Antibody Fv variants against a Bacteroides pyogenes DUF2007 domain-containing protein

Target, the DUF2007 domain-containing protein from Bacteroides pyogenes: MKEEKYDKAVEVFRGSAWEAEVIKGLLQSHGIPCVIQDGRLGAIAPYIDPDISLLVTEEQYEAAKNLIESNKKKAND

Starting Fv, with heavy (H:) and light (L:) chains each numbered sequentially: VH: QVQLVQSGAEVKKPGSSVKVSCKASGGGFKIYTNNWVRQAPGQGLEWMGGIIVIFDKTNYAQKFQGRVTITADKSTSTAYMELSSLRSEDTAVYYCARYPFRLFRGLEYEEVWGQGTTVTVSS VL: QSVLTQPPSASGTPGQRVTISCSGSSSNIGVSYVNWYQQLPGTAPKLLIYDDNKRASGVPDRFSGSKSGTSASLAISGLQSEDEADYYCAAEDRSTLEYVFGGGIKLTVL

The two are predicted to dock like this:
Amino acid sequence: MKEEKYDKAVEVFRGSAWEAEVIKGLLQSHGIPCVIQDGRLGAIAPYIDPDISLLVTEEQYEAAKNLIESNKKKAND
Amino acid sequence: QVQLVQSGAEVKKPGSSVKVSCKASGGGFKIYTNNWVRQAPGQGLEWMGGIIVIFDKTNYAQKFQGRVTITADKSTSTAYMELSSLRSEDTAVYYCARYPFRLFRGLEYEEVWGQGTTVTVSS
Amino acid sequence: QSVLTQPPSASGTPGQRVTISCSGSSSNIGVSYVNWYQQLPGTAPKLLIYDDNKRASGVPDRFSGSKSGTSASLAISGLQSEDEADYYCAAEDRSTLEYVFGGGIKLTVL
């Protein structure tokens, strides 16, 4: 019996729009689908964190985190 | 702490290029985003572009696209900004500034500016 | 010319509270953090306020930032003569991915 799985979007990175585009490029170049959450909804309520979220599925979270962490380590070499 | 030391003043003819350097004296050059901001005499601040050093990814203001090139040399902890096809309105003080790329940003935001490099374009 | 709009000048006397404004749009201040910079004559800009309302290291607590809608404000309480400087707001514009500055405001302390 096949269960339907609901894709839940989880945040793997948060930052400026430019920074998010760079990390998105990293993930996509390694075959990890991701989407940028639009931050343009902050015009009325400034207490909302205006940073851009980069989202992946729960299924891909560990792969995305590992890729990002691997590139972090290379920066410190 | 960290200092950004820029190359000295330049006098240039229209149509030429200028390359300004920005050397970081502290550690951790790779974890930063390096940005370039200019200020014409009596005018305000104008962002030109920047580079996320670890990924070697640049972002340029549309006004300068095609004329500006920003690079980073990790081995010397030095960023460069080159502006080509110079005109008299490019006369300005050129600043470099840096802040940590988000992956490396702790609880505090640290931003450091260089002393500025005066570029004068005259015939 | 500047994407963000600031009045060209402001003034106050020692001890007063002054408020410096910055107007933007739904593509910049409305969706992005605002930073504030102080520039003393003949020097590089210095970060004063980041992420709308957080003071940079070493900045006195008489400086405060706030944001409402597409406008931001810098308040300086207990005004001192050394506060005479140019002040700039800045934010990322999400439609262009550019960092944009206000035109700057010259604060005179009388």
């Amino acid at each position: 019996m096949k269960e339907e799985k609901y894709d839940k979007a989880v945040e793997v990175f948060r930052g400026s729009a430019w920074e998010a585009e760079v990390i998105k490029g990293l993930l996509q170049s390694h075959g990890i689908p991701c989407v940028i959450q639009d931050g343009r909804l902050g015009a009325i309520a400034p207490y909302i964190d205006p940073d851009i979220s980069l989202l992946v599925t729960e299924e891909q979270y560990e792969a995305a985190k590992n890729l990002i962490e691997s590139n972090k380590k290379k920066a410190n070499d | 702490q960290v200092q950004l030391v820029q190359s000295g003043a330049e006098v240039k003819k229209p149509g030429s290029s200028v390359k300004v350097s920005c050397k970081a004296s502290g550690g951790g050059f790779k974890i930063y985003t390096n940005n370039w901001v200019r200020q014409a005499p009596g005018q305000g601040l104008e962002w030109m572009g920047g580079i996320i050093v670890i990924f070697d990814k640049t972002n340029y203001a549309q006004k300068f696209q095609g004329r500006v090139t920003i690079t980073a040399d990790k081995s010397t902890s030095t960023a460069y900004m080159e502006l080509s096809s110079l005109r008299s309105e490019d006369t300005a003080v050129y600043y470099c500034a840096r802040y940590p790329f988000r992956l490396f940003r702790g609880l505090e935001y640290e931003e450091v500016w260089g002393q500025g490099t005066t570029v004068t374009v005259s015939s | 010319q500047s994407v963000l709009t600031q009045p060209p000048s402001a003034s106050g006397t020692p001890g007063q509270r002054v408020t410096i404004s910055c107007s933007g749009s739904s593509s910049n201040i409305g969706v992005s953090y605002v930073n504030w910079y102080q520039q003393l004559p003949g020097t590089a800009p210095k970060l004063l306020i980041y992420d709308d309302n957080k003071r940079a290291s070493g900045v006195p607590d008489r400086f405060s930032g706030s944001k409402s809608g597409t406008s931001a404000s810098l308040a300086i309480s207990g005004l001192q003569s050394e506060d005479e400087a140019d002040y700039y707001c800045a934010a990322e514009d999400r439609s262009t991915l550019e960092y944009v500055f206000g035109g700057g405001i010259k604060l005179t302390v009388l």

Every structure and outcome here comes from computation, and no binding was measured.

1. The first mutant is H:p.Ile31Lys, in CDR-H1, where the isoleucine only grazes target Asn76. The edit is predicted to be beneficial, and this becomes the working design. The lysine lies against target Ala75 and hydrogen bonds to Asn76, while H:Ile54 picks up target Lys74 and H:Arg102 settles against target Glu19. A long, flexible side chain probably reaches the target's C-terminal end more easily than a branched one.

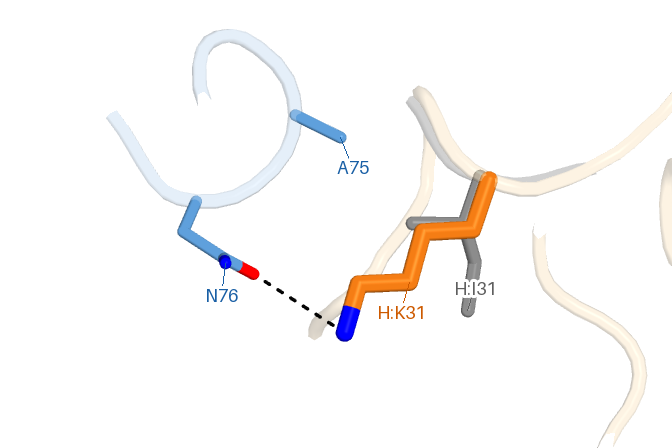
H:p.Ile31Lys beside target Ala75 and Asn76, with the old side chain gray, the new one orange and target residues blue. These views use one predicted model apiece and draw its polar contacts as dashes; the text goes by what most predictions agree on, which may be fewer bonds.

2. Next comes H:p.Lys30Arg + L:p.Ser32Met. In CDR-H1, H:Lys30 touches target Ala75 and hydrogen bonds to the Lys74 backbone; in CDR-L1, L:Ser32 just brushes target Pro50. The pair scores above the working design, and both edits are carried forward. The arginine keeps the lysine's contacts and adds a salt bridge to target Asp77, and the methionine reaches target Ile52. Some contacts drop away, including the hydrogen bond from H:Lys31 to target Asn76. The charge pairing, the nonpolar contact or both could account for the gain.

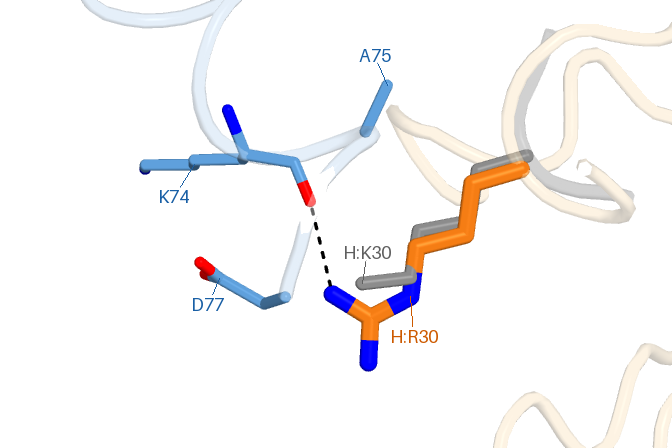
H:p.Lys30Arg with target Lys74, Ala75 and Asp77.

3. H:p.Lys31Ile restores isoleucine where the lysine now rests against target Ala75. This is predicted to destabilize the complex strongly, so lysine stays. Isoleucine hardly reaches Ala75, H:Ile54 loses target Lys74, and L:Tyr33 loses its hydrogen bond to target Asp49. The bond to target Asn76 is already absent before this edit, which suggests that lysine's reach matters more than that particular bond.

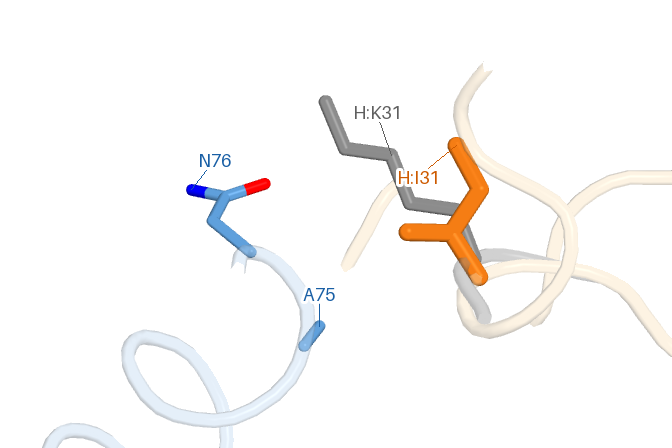
H:p.Lys31Ile with target Ala75 and Asn76.

4. In CDR-H3, H:p.Leu103Gln replaces a leucine that contacts target Phe13 and Ile68 and makes a backbone hydrogen bond to Lys72. The mutant scores below the working design and is set aside. Glutamine still touches target Ile68 and hydrogen bonds to its backbone, but the Phe13 and Lys72 interactions are gone. A polar amide is likely a poor match for this hydrophobic patch.

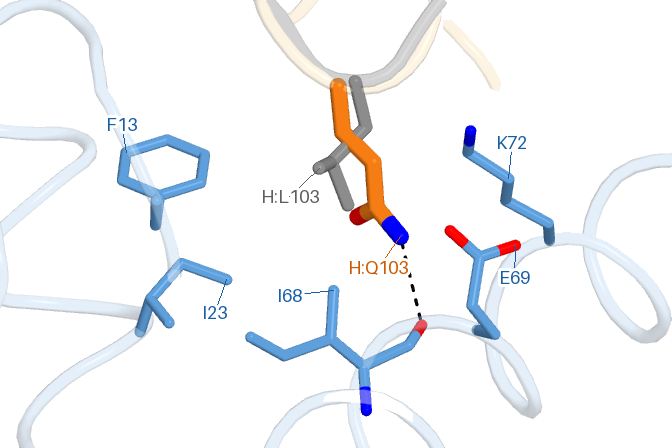
H:p.Leu103Gln among target Phe13, Ile23, Ile68, Glu69 and Lys72.

5. H:p.Phe55Ile + L:p.Leu97His alters both chains. H:Phe55, in CDR-H2, nestles among target Val22, Ile23, Leu26 and Asn71, while L:Leu97, in CDR-L3, touches target Ala17. The combination is predicted to be highly deleterious, and neither edit is kept. The model cannot place this mutant reliably, so there are no new contacts to interpret. Removing an aromatic ring from a largely nonpolar helical surface is a plausible cause, but the histidine may contribute too.

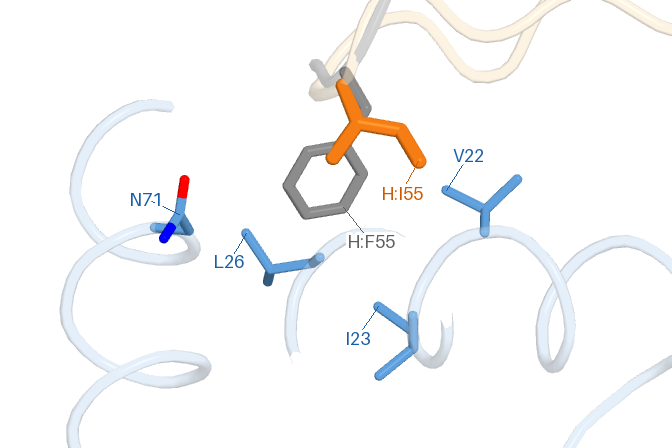
H:p.Phe55Ile, overlaid on the working design's pose, with target Val22, Ile23, Leu26 and Asn71.

6. H:p.Leu103Val returns to the leucine spanning target Phe13 and Ile68. It scores far below the working design, and leucine remains. Valine contacts target Phe13 and Lys72 and retains the backbone hydrogen bond, but misses Ile68; H:Arg30 also loses its packing against target Asp77. Taken with the glutamine result, this suggests that the position needs enough nonpolar length to cover both sides of the patch.

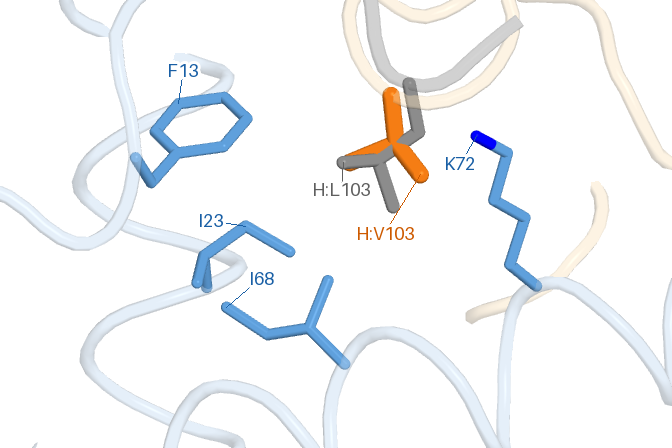
H:p.Leu103Val with target Phe13, Ile23, Ile68 and Lys72.

7. H:p.Ile52Tyr + L:p.Leu97Arg changes the CDR-H2 isoleucine that sits on target Trp18, Glu19 and Val22, along with the leucine beside target Ala17. Together they are predicted to destabilize the complex greatly, and both are dropped. Tyrosine keeps the same partners and arginine adds target Glu21. In CDR-H3, however, H:Phe101 loses target Ile23, and H:Leu103 trades target Ile68 for Lys72. The added bulk may shift that loop off its hydrophobic contacts, though neither edit can be singled out.

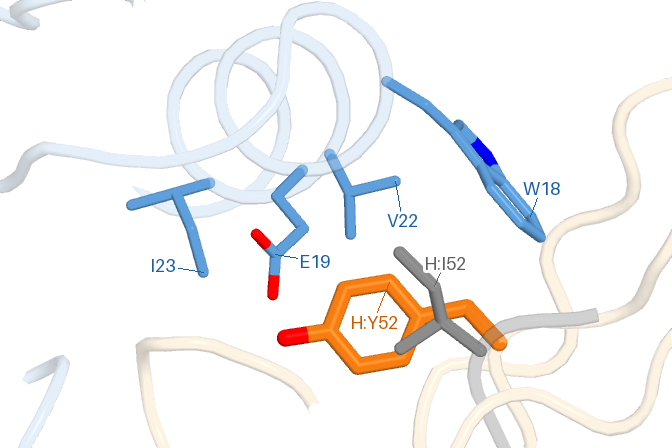
H:p.Ile52Tyr with target Trp18, Glu19, Val22 and Ile23.

8. H:p.Lys57Asn shortens a CDR-H2 residue that leans on target Val22. The edit is predicted to be neutral, and the working design keeps lysine. Asparagine maintains that contact and adds a hydrogen bond to target Trp18. The positive charge seems dispensable, and the new bond may only repay the cost of taking polar groups out of water.

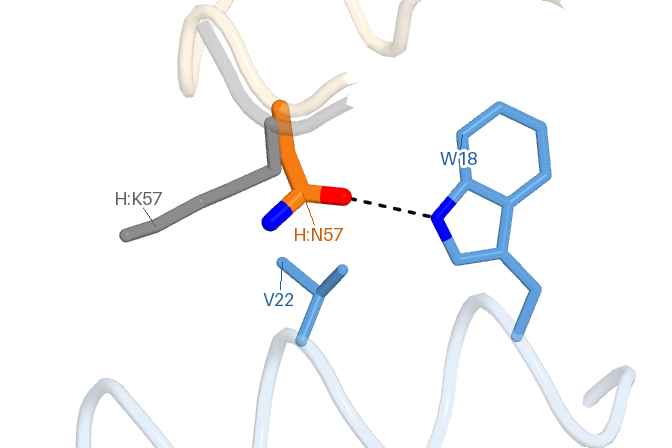
H:p.Lys57Asn with target Trp18 and Val22.

9. With L:p.Met32Tyr, an aromatic ring replaces the methionine touching target Ile52. The result scores far below the working design, so methionine is retained. Tyrosine contacts both Ala17 and Ile52 on the target, while L:Arg94 loses its own contact with that isoleucine. The rigid ring may crowd a spot that flexible methionine can share, although the contacts alone hardly explain so large a drop.

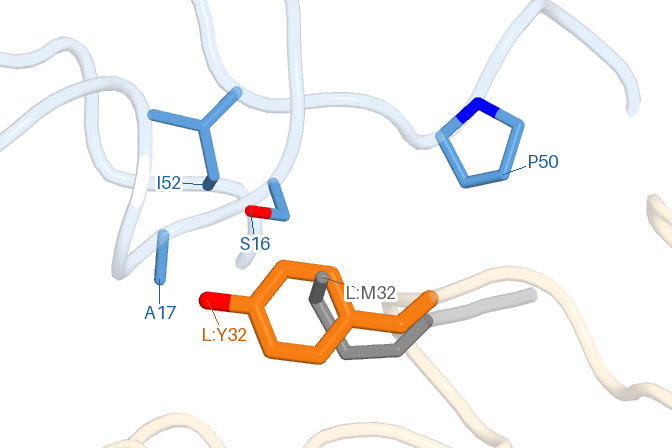
L:p.Met32Tyr with target Ser16, Ala17, Pro50 and Ile52.

10. H:p.Phe101Ser exchanges the CDR-H3 ring lying across target Glu19 and Ile23 for a small polar side chain. It is predicted to be deleterious and is not adopted. Serine hydrogen bonds to target Glu19 but no longer reaches Ile23, and H:Leu103 again slips from target Ile68 to Lys72. The hydrogen bond apparently cannot make up for the lost nonpolar surface.

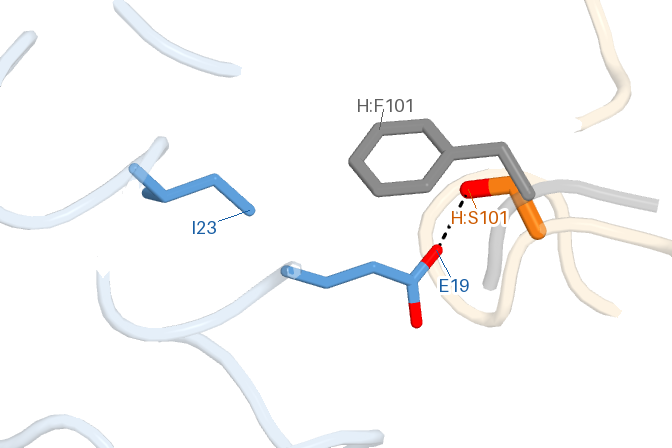
H:p.Phe101Ser with target Glu19 and Ile23.

11. H:p.Ile52Leu + H:p.Asn59Val edits two CDR-H2 residues that touch target Trp18, the isoleucine also meeting Glu19 and Val22. This mutant scores far below the working design and is discarded. Both new side chains still contact target Trp18, but the leucine lets go of Glu19, and H:Arg102 loses target Phe13. The fit around the tryptophan may be sensitive to branching or polarity, but the two edits cannot be separated here.

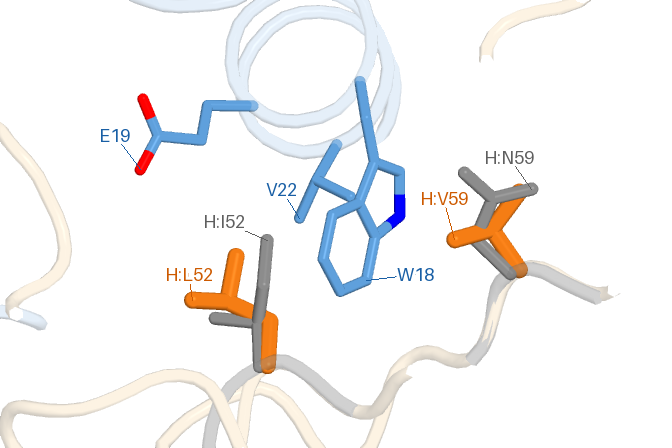
H:p.Ile52Leu + H:p.Asn59Val with target Trp18, Glu19 and Val22.

12. H:p.Ile54Leu moves the branch point of a CDR-H2 side chain set against target Lys74 and Ala75. It is predicted to stabilize the complex and joins the working design. Leucine has the same partners, so the contacts do not explain the gain. Its shape may simply sit more comfortably on the end of this helix.

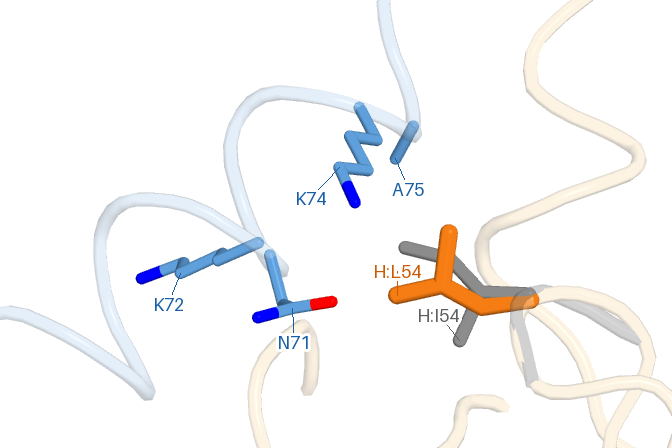
H:p.Ile54Leu with target Asn71, Lys72, Lys74 and Ala75.

13. In CDR-L3, L:p.Glu92Phe replaces a glutamate that touches target Ser16 and Ala17 and hydrogen bonds to the backbone of Ala17 and Trp18. The edit is predicted to be strongly deleterious, and glutamate stays. Phenylalanine rests on target Trp18 without those bonds. Backbone NH groups are exposed at the start of a helix, so the carboxylate probably caps this one, which a phenyl ring cannot do.

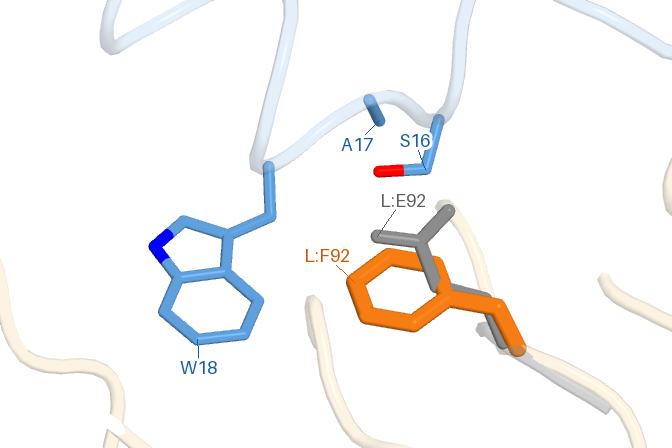
L:p.Glu92Phe with target Ser16, Ala17 and Trp18.

14. H:p.Leu54Trp enlarges the leucine that contacts target Lys74 and Ala75. A large destabilization of the complex is predicted, leaving the working design unchanged. Tryptophan meets target Asn71, Lys72 and Ala75 but leaves Lys74, and H:Leu103 loses its backbone hydrogen bond to target Lys72. The indole likely intrudes where CDR-H3 docks, a problem the smaller leucine and isoleucine would avoid.

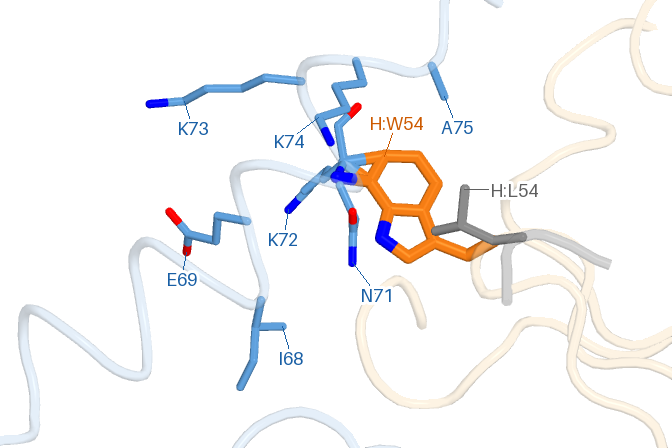
H:p.Leu54Trp along the target helix bearing Asn71, Lys72, Lys74 and Ala75.

15. H:p.Thr33Val + L:p.Ala56Pro changes a CDR-H1 threonine touching target Trp18 and a CDR-L2 alanine with no consistent target contact. The mutant scores about level with the working design, and neither edit is carried forward. Valine touches the same tryptophan, and proline likewise finds no lasting partner. Valine and threonine are similar in shape, so the hydroxyl probably matters little.

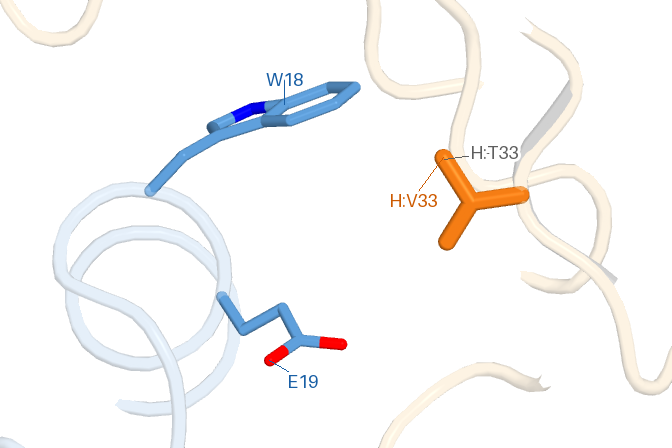
H:p.Thr33Val with target Trp18 and Glu19.

The best design overall is mutant 12, which carries H:p.Lys30Arg + H:p.Ile31Lys + H:p.Ile54Leu + L:p.Ser32Met. It scores far above the starting Fv, and its interface is predicted with confidence.

Its sequence: VH: QVQLVQSGAEVKKPGSSVKVSCKASGGGFRKYTNNWVRQAPGQGLEWMGGIIVLFDKTNYAQKFQGRVTITADKSTSTAYMELSSLRSEDTAVYYCARYPFRLFRGLEYEEVWGQGTTVTVSS VL: QSVLTQPPSASGTPGQRVTISCSGSSSNIGVMYVNWYQQLPGTAPKLLIYDDNKRASGVPDRFSGSKSGTSASLAISGLQSEDEADYYCAAEDRSTLEYVFGGGIKLTVL

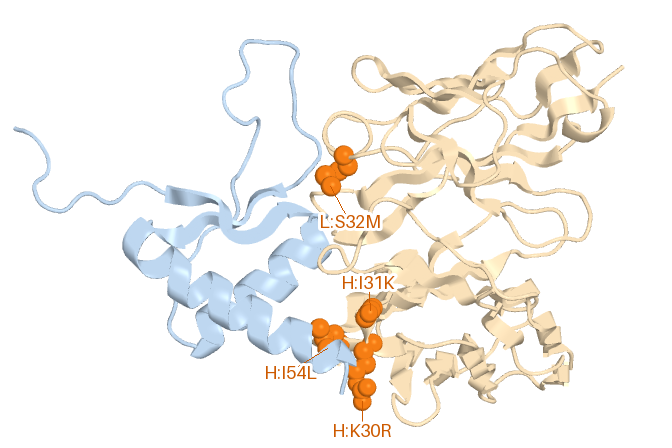
The whole final complex, with the target pale blue, the binder pale orange and side chains that differ from the start as orange spheres.

The predictions favor a closely fitted hydrophobic center, with aromatic H:Phe101 on target Ile23 and H:Leu103 bridging target Phe13 and Ile68. H:Ile52 and H:Phe55 cover the neighboring helical surface from target Trp18 to Leu26 and look worth preserving, though each is changed only alongside another edit. Near the target's C-terminus, the preference is for lysine at H:31 and leucine at H:54. H:Arg30, facing target Asp77, and flexible L:Met32, on target Ile52, are favored as a pair. L:92 appears to need a hydrogen bond acceptor such as glutamate for the backbone of target Ala17 and Trp18, while H:33, H:57 and L:56 tolerate the substitutions tried.

The predictions disfavor large rings at H:54, L:32 and L:92, isoleucine at H:31, and shorter or polar side chains at H:101 and H:103, even when these bring a new hydrogen bond.